# The interface between a minibinder and a DUF3263 protein

## The starting design

The starting design was a helical minibinder of 74 residues, modelled against a mostly helical site on a DUF3263 domain-containing protein from Streptomycetaceae. All complexes described here were computed, and the binding outcomes drawn from them are predictions, not measurements.

Target sequence: MSDERPRSGSDENPLSGAAASAAGAGGEPGGAEPGSGSGRELSERDRAVLDIAGRTWTGPGPRERAIRERLDLSPTAYFQLLNALIDDPRALRHAPVTVNRLRAERDRQRAAR

Starting binder sequence: PSFEELSEEEKIKEYKKAEKRIERAIKKIKKKYGKKIKKLSLLELAELVYKELGGLEEQFLFLFFDMLEDVLSQ

Folding the sequences together gives this model.
């Protein structure tokens, strides 16, 4: 019976305010659904996530910069989104080479554990 | 050569090295936060540990999250 308020006081991060507000809430008024995980087509953001995953990078630094500059995401938020995307049939249709490679890598890592 | 060009034996060695790196970073974060780790979300823990690692190659990120989920479930 407690008041379980969101922790919006001094815990707000600039990046979490931009990204997490869509992920953490179920209280969008009006009936519109931002965040759009249920849309008919992949969003431009989701396509950009797959594009970054499909490229060859000279190292983690340039990739992390691209993620921050193009997507305004932390590297860990990016990977969480990518992990959900590779199981999405729309992502498989959009970038089949990238998605199949990542699924195979996931399977390989789990088999080697 | 890229990770994909490694032999299977070499890939296994790379997975083991990554696991040790991640374990070490987790231990450092556990020392800093103690029991407060259990109050972190997966993403919050991931950000702390990823920063401690200084980055991680994309092919190891599934292993990374699997190990963090184990930490939070203990």
């Amino acid at each position: 019976m407690s008041d379980e308020r969101p922790r919006s006081g001094s815990d707000e991060n600039p990046l979490s305010g931009a990204a997490a507000s869509a992920a953490g809430a179920g209280g969008e008024p009006g009936g519109a659904e931002p965040g759009s995980g249920s849309g008919r087509e992949l969003s431009e953001r989701d396509r950009a996530v797959l594009d970054i995953a499909g490229r060859t990078w000279t190292g983690p630094g340039p990739r992390e910069r691209a993620i921050r500059e193009r997507l305004d995401l932390s590297p860990t938020a990016y990977f969480q989104l990518l992990n959900a995307l590779i199981d999405d049939p729309r992502a498989l249709r959009h970038a089949p080479v990238t998605v199949n490679r990542l699924r195979a890598e996931r399977d390989r890592q789990r088999a080697a554990r | 050569p890229s990770f994909e060009e490694l032999s299977e034996e070499e890939k296994i060695k790379e997975y083991k090295k990554a696991e040790k790196r991640i374990e070490r970073a987790i231990k450092k974060i556990k020392k800093k936060y103690g029991k407060k780790i259990k109050k972190l979300s997966l993403l919050e823990l991931a950000e702390l540990v990823y920063k401690e690692l200084g980055g991680l190659e994309e092919q190891f990120l599934f292993l990374f999250f699997d190990m963090l989920e184990d930490v939070l479930s203990q």

Binder helix 3 lay across target P75, T76 and A77, and helix 1 placed Y15 against target R108, Q109 and A112. A loop led into helix 4, where L61 and F65 met target F79, and F62 rested among target N83, I86, L102 and R106. Further along, binder D66 and D70 formed salt bridges with target R110 and R113.

Each mutant was built from the parent sequence, the best design up to that point, and compared with it. All substitutions were in the binder.

## The binder helices and their connecting loop

The first mutant combined E8Y in helix 1 with L43M in helix 3. E8 had only grazed target R108, while L43 lay against target T76 and A77. The pair was predicted to be tolerated, with no real gain, and the parent sequence stayed. Y8 found no lasting partner. M43 kept the leucine's contacts and extended to target Q80, apparently to little effect.

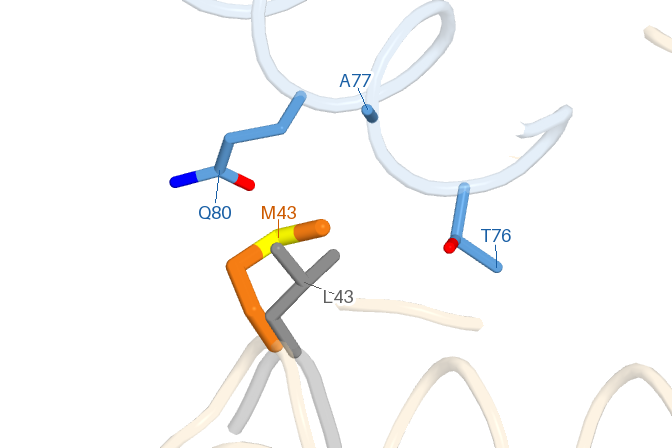
L43M beside target T76, A77 and Q80, with the old side chain in gray, the new one in orange and target residues in blue. Dashes in these pictures mark polar contacts in a single prediction; only those that persist from model to model count as bonds in the text.

L61Q replaced a helix 4 leucine that leaned on target F79. The modelled interface improved, and the substitution entered the parent sequence. Q61 still lay against that ring, and binder E8 moved closer to target R108. Glutamine can offer nonpolar contact along its stem while ending in a polar amide, which may suit this spot, although the contacts did not clearly explain the gain.

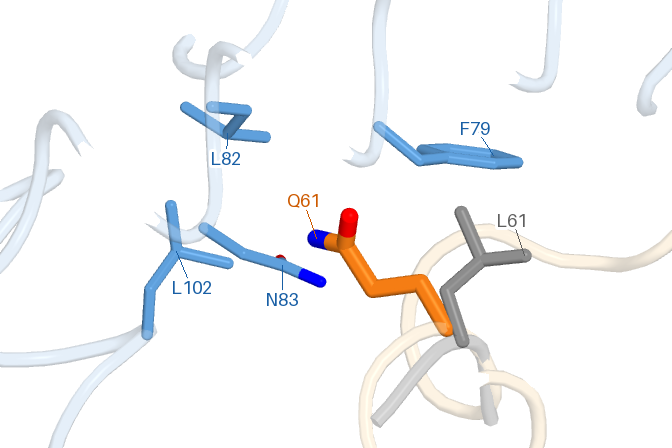
L61Q with target F79, L82, N83 and L102.

E58Y and F62L were tested together. In the loop, E58 had formed a salt bridge with target R101, while F62 touched target N83, I86, L102, R106 and Q109. Predicted binding was weaker. Y58 exchanged the salt bridge for contact with target R63, F79 and L102, and the smaller L62 reached only target N83 and R106. Either the lost charge pair or the less completely filled site could have been responsible.

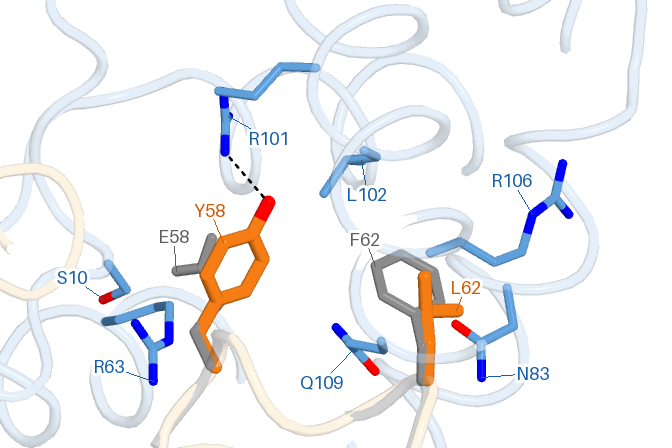
E58Y and F62L, with the old binder laid onto the new pose, among target residues including R63, N83, R101, L102 and R106.

The next mutant carried E47I and E57Q. E47, in helix 3, had hydrogen-bonded to target S74 and T76, and loop residue E57 rested on target P60. This mutant was inferior by the score and was set aside. Both new side chains made only glancing contact. Isoleucine cannot accept hydrogen bonds from the two target hydroxyls, a plausible cost, though E57Q may also have contributed.

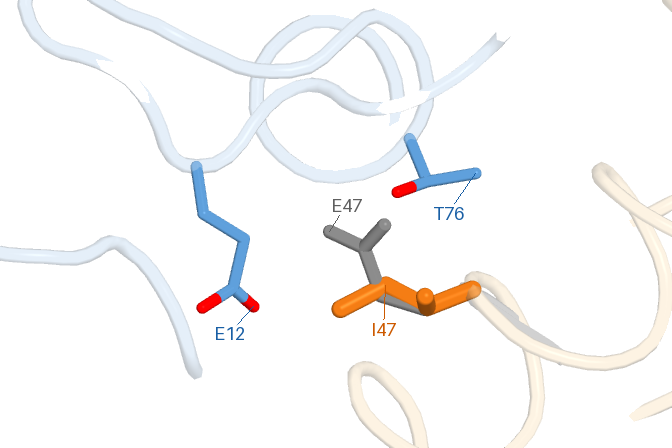
E47I near target E12 and T76, with the old binder laid onto the new pose.

A46F enlarged a helix 3 alanine that sat against target T76. It was predicted to be harmful. F46 touched both target T76 and F79, but binder Y50 and F65 lost their contact with the threonine. The ring seems to have crowded out its neighbours where a methyl group had left them room.

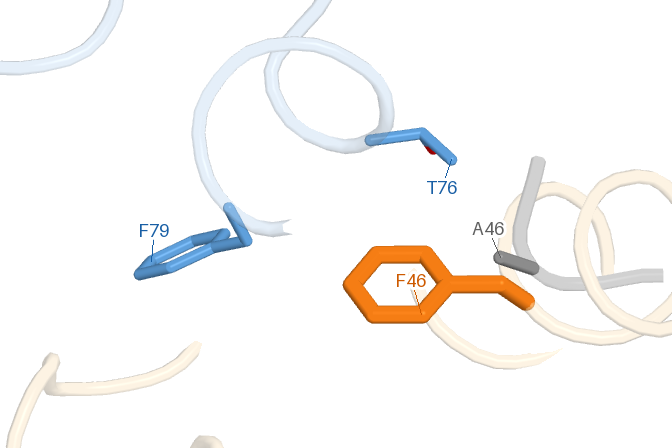
A46F with target T76 and F79.

In helix 1, E19W replaced a glutamate at the fringe of target R113. The modelled interface deteriorated. W19 made no stable contact with the target, and binder L63 lost its contact with target R113. Removing a negative charge near this arginine, with nothing gained from the large ring, may account for the result.

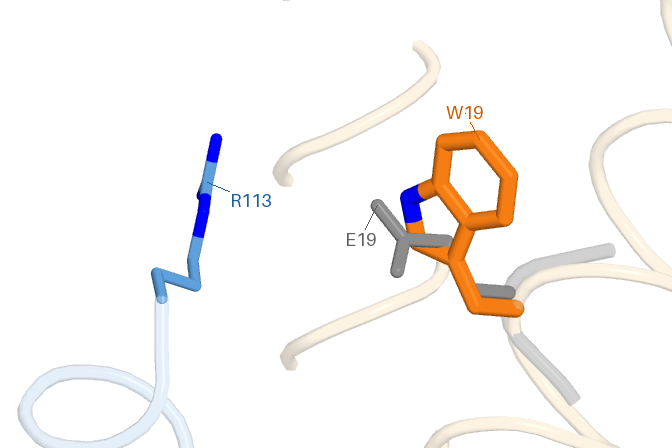
E19W near target R113.

## The loop and its flanking helices

E58P put proline in place of the loop glutamate that paired with target R101. Predicted binding was stronger, and this became the parent sequence. The salt bridge was gone, but P58 nestled against target R63 and F79, and binder Q59 regained a backbone hydrogen bond to target Q109. Proline restricts the backbone and may have steadied the loop enough to outweigh the lost charge pair.

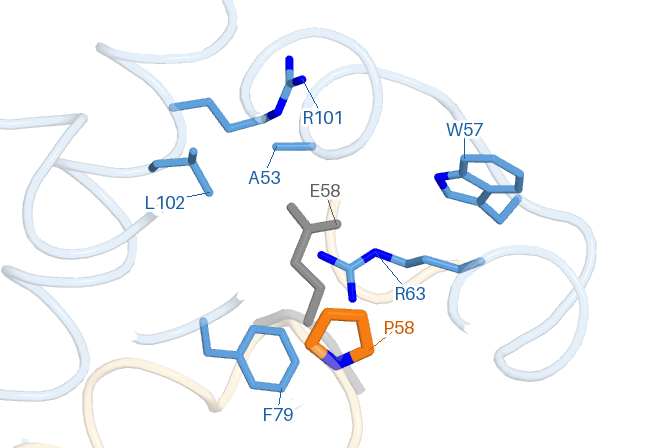
E58P among target A53, W57, R63, F79, R101 and L102.

P58E then restored the glutamate, alongside F60E. P58 had touched target R63 and F79, whereas F60 merely brushed target Q109. The mutant was superior by the score, and both substitutions were carried forward. E58 recovered its salt bridge with target R101, touched target L102 and made a backbone hydrogen bond to target Q109. Binder Y15 gained hydrogen bonds to target E105 and R108.

Since this sequence differed from the earlier L61Q parent only by F60E, its advantage over that design traced to position 60. E60 itself hardly met the target, so the benefit was probably indirect, perhaps from replacing a little-used hydrophobic ring with an acid near an arginine-rich surface.

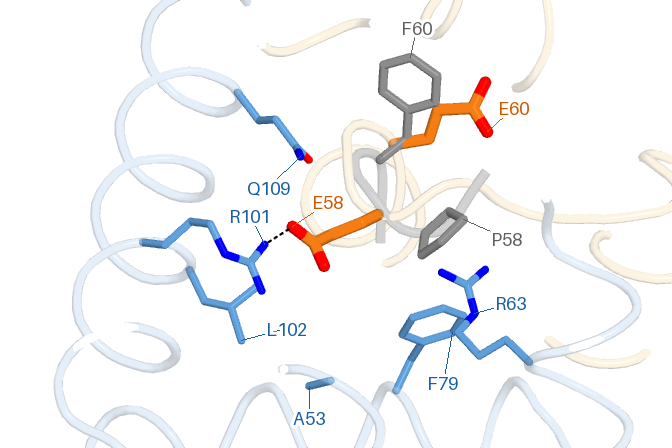
P58E and F60E with target A53, R63, F79, R101, L102 and Q109.

L43S was paired with F64W in helix 4. L43 had lain against target T76 and Q80, and F64 only skimmed target T76. The combination was predicted to be harmless but no better, and it was not kept. S43 hydrogen-bonded to target Q80, and W64 covered target T76 and F79, while binder Q61 lost a hydrogen bond to target N83. The gains and losses may have cancelled.

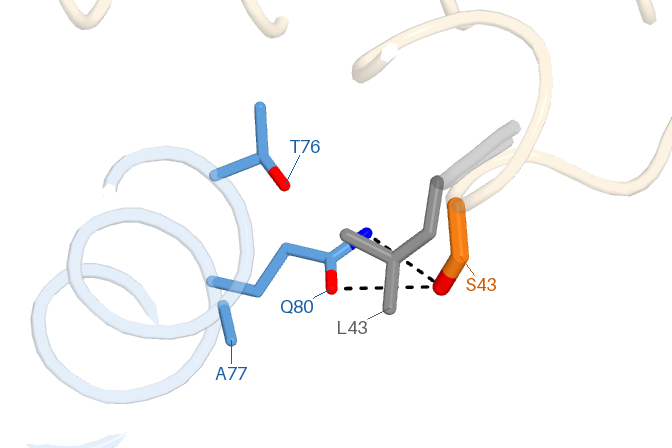
L43S with target T76, A77 and Q80.

E58L and D70H removed two acids at once. Binder E58 had engaged target R101, L102 and Q109, and D70 had paired with target R113. Predicted binding was far weaker. L58 settled against target A53, R63, F79 and L102, but H70 had no persistent partner, and both residues' salt bridges disappeared. Because proline had earlier served well at position 58, the loss of that salt bridge alone was an unconvincing explanation, and neither substitution could be singled out.

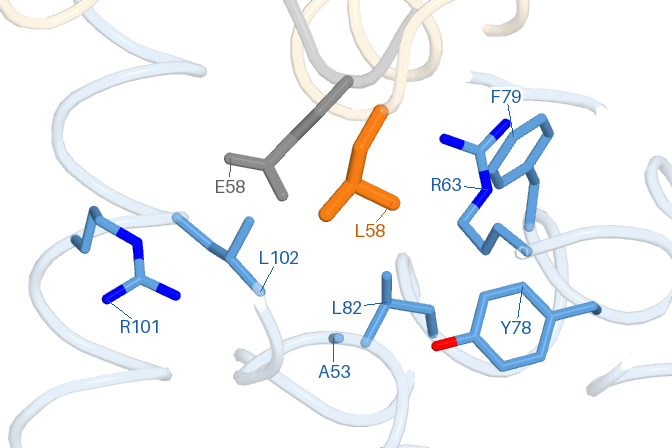
E58L among target residues including A53, R63, F79, R101 and L102.

E57W replaced the loop glutamate resting on target P60. The modelled interface was essentially unchanged in quality, so the parent sequence remained. W57 made no consistent contact with the target, which suggested that the contact with target P60 contributed little.

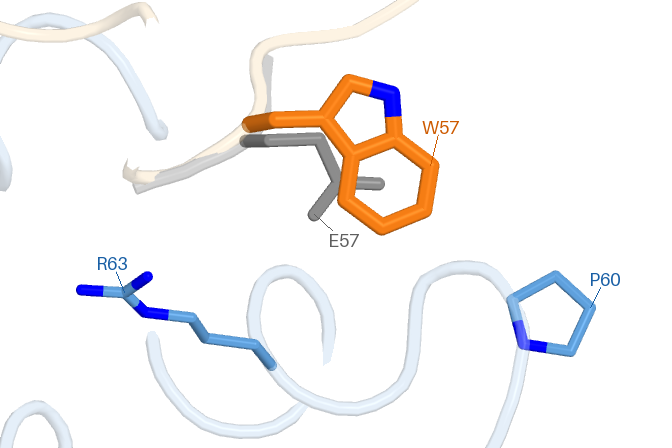
E57W near target P60 and R63.

## The aromatic positions and their neighbours

One mutant joined E60R to F62Y. E60 had little contact beyond a light touch on target Q109. F62 lay among target N83, I86, E105, R106 and Q109, and made a backbone hydrogen bond to the last of these. The pair was predicted to be severely damaging. R60 remained peripheral, while Y62 touched target N83, I86, L102 and R106 but lost its hold on target E105 and Q109. Either the charge reversal or the added hydroxyl could have caused the decline.

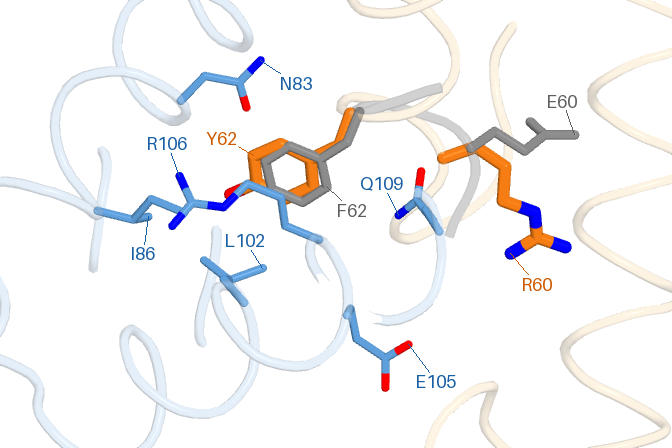
F62Y and E60R with target N83, I86, L102, E105, R106 and Q109.

F62Y was next combined with Y50R. F62 began with the same partners, and Y50, in helix 3, had covered target E64, P75 and T76 and hydrogen-bonded to that glutamate. This mutant was far inferior by the score. The binder shifted on the target, R50 scarcely reached target P75 and T76, and Y62 retained only target N83 and R106. With both aromatic sites disturbed, their separate costs were unclear.

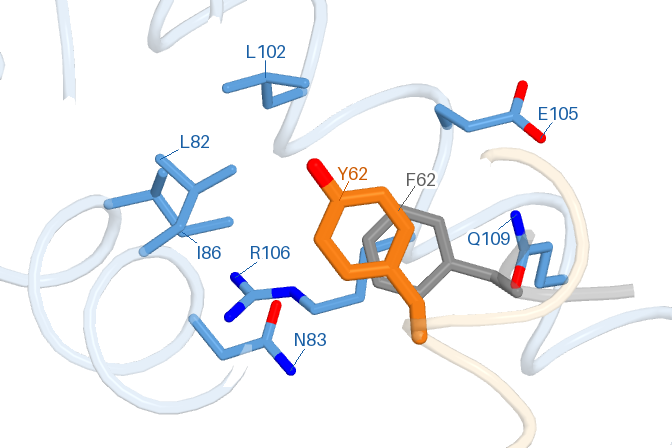
F62Y among target L82, N83, I86, L102, E105, R106 and Q109.

F62Y was also made alone, adding a single hydroxyl to the ring lodged between target N83, I86, E105, R106 and Q109. The modelled interface deteriorated sharply. Y62 again kept only target N83 and R106, and binder Y15 and E58 lost hydrogen bonds to target R108 and Q109, respectively. The site probably lacked room or a suitable partner for the hydroxyl. This substitution was enough to explain the large decline in both preceding mutants, leaving the effects of E60R and Y50R unresolved.

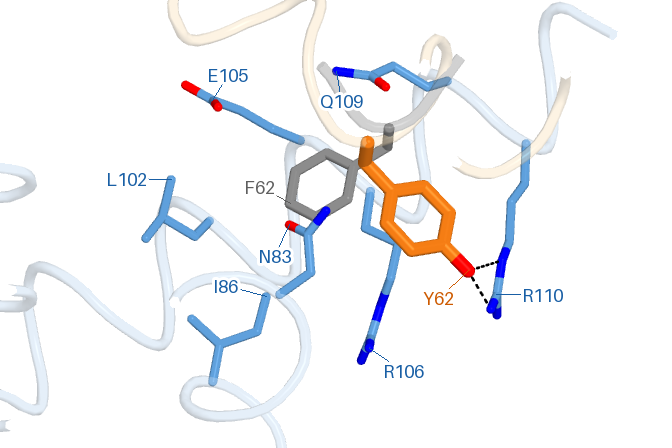
F62Y with target N83, I86, L102, E105, R106, Q109 and R110.

I12R was introduced with Y50F. I12, in helix 1, had no regular target partner, while Y50 covered target P75 and T76 and hydrogen-bonded to target E64. The pair was predicted to be advantageous, and both substitutions joined the parent sequence. R12 also stayed clear of the target. F50 gave up target E64 but kept the proline and threonine, and binder F62 and F64 gained contacts with target L102 and T76, respectively. The hydroxyl at position 50 thus appeared dispensable, although the gain could not be assigned to either substitution.

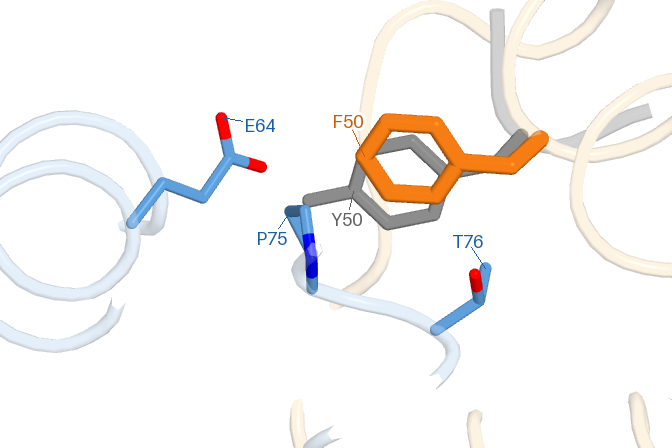
Y50F with target E64, P75 and T76.

F50S and Q59E altered the ring lying over target P75 and T76 and the loop residue with a backbone hydrogen bond to target Q109. Predicted binding was about the same, and the parent sequence was retained. S50 hydrogen-bonded to target T76, and E59 preserved the backbone bond. A ring at position 50 was apparently not essential, at least in the company of E59.

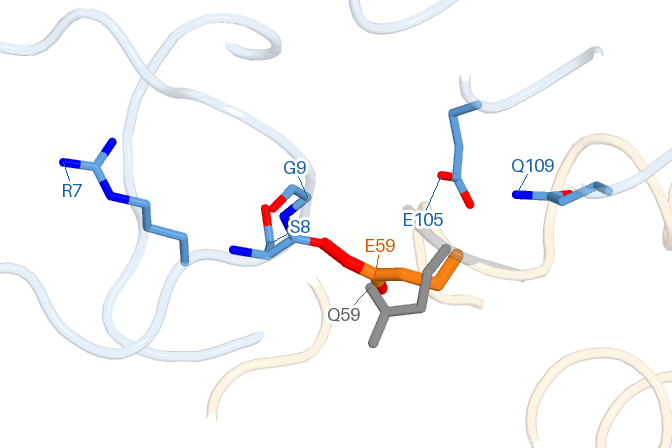
Q59E with target R7, S8, G9, E105 and Q109.

## What the target favors

The best design carried I12R, Y50F, F60E and L61Q. It was far superior to the starting design by the score, and its interface was predicted with confidence.

Final binder sequence: PSFEELSEEEKRKEYKKAEKRIERAIKKIKKKYGKKIKKLSLLELAELVFKELGGLEEQEQFLFFDMLEDVLSQ

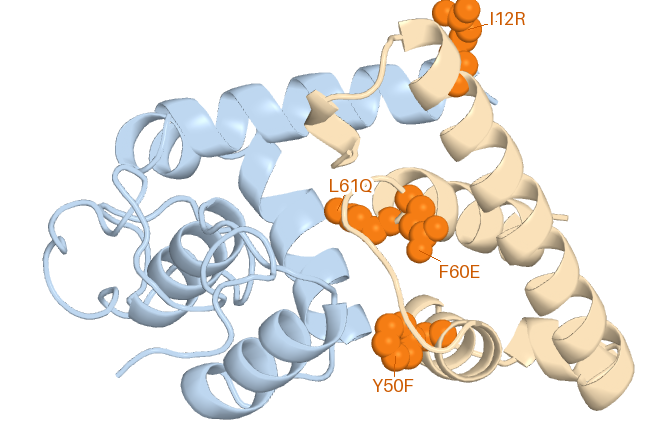
The final complex, with the target in pale blue, the binder in pale orange and side chains that differ from the start as orange spheres.

The predictions favored phenylalanine at binder position 62, filling the site bounded by target N83, I86, L102 and R106. Glutamine was preferred to leucine at position 61, where it lay against target F79 and, in the final model, hydrogen-bonded to target N83. Binder Y15, L63 and F65 supplied further contact but were never varied.

Around target T76, the models favored a small residue at binder position 46 and, less certainly, a hydrogen-bond acceptor at 47. Positions 43 and 50 accepted both nonpolar side chains and serine in the combinations tested. The best design met target R101, R110 and R113 with acids at binder positions 58, 66 and 70, although proline also suited 58. Glutamate was preferred to phenylalanine at the peripheral position 60.

The predictions argued most clearly against tyrosine at binder position 62. They also discouraged a large ring at 46, tryptophan in place of the glutamate at 19, and removing the acids at 58 and 70 together.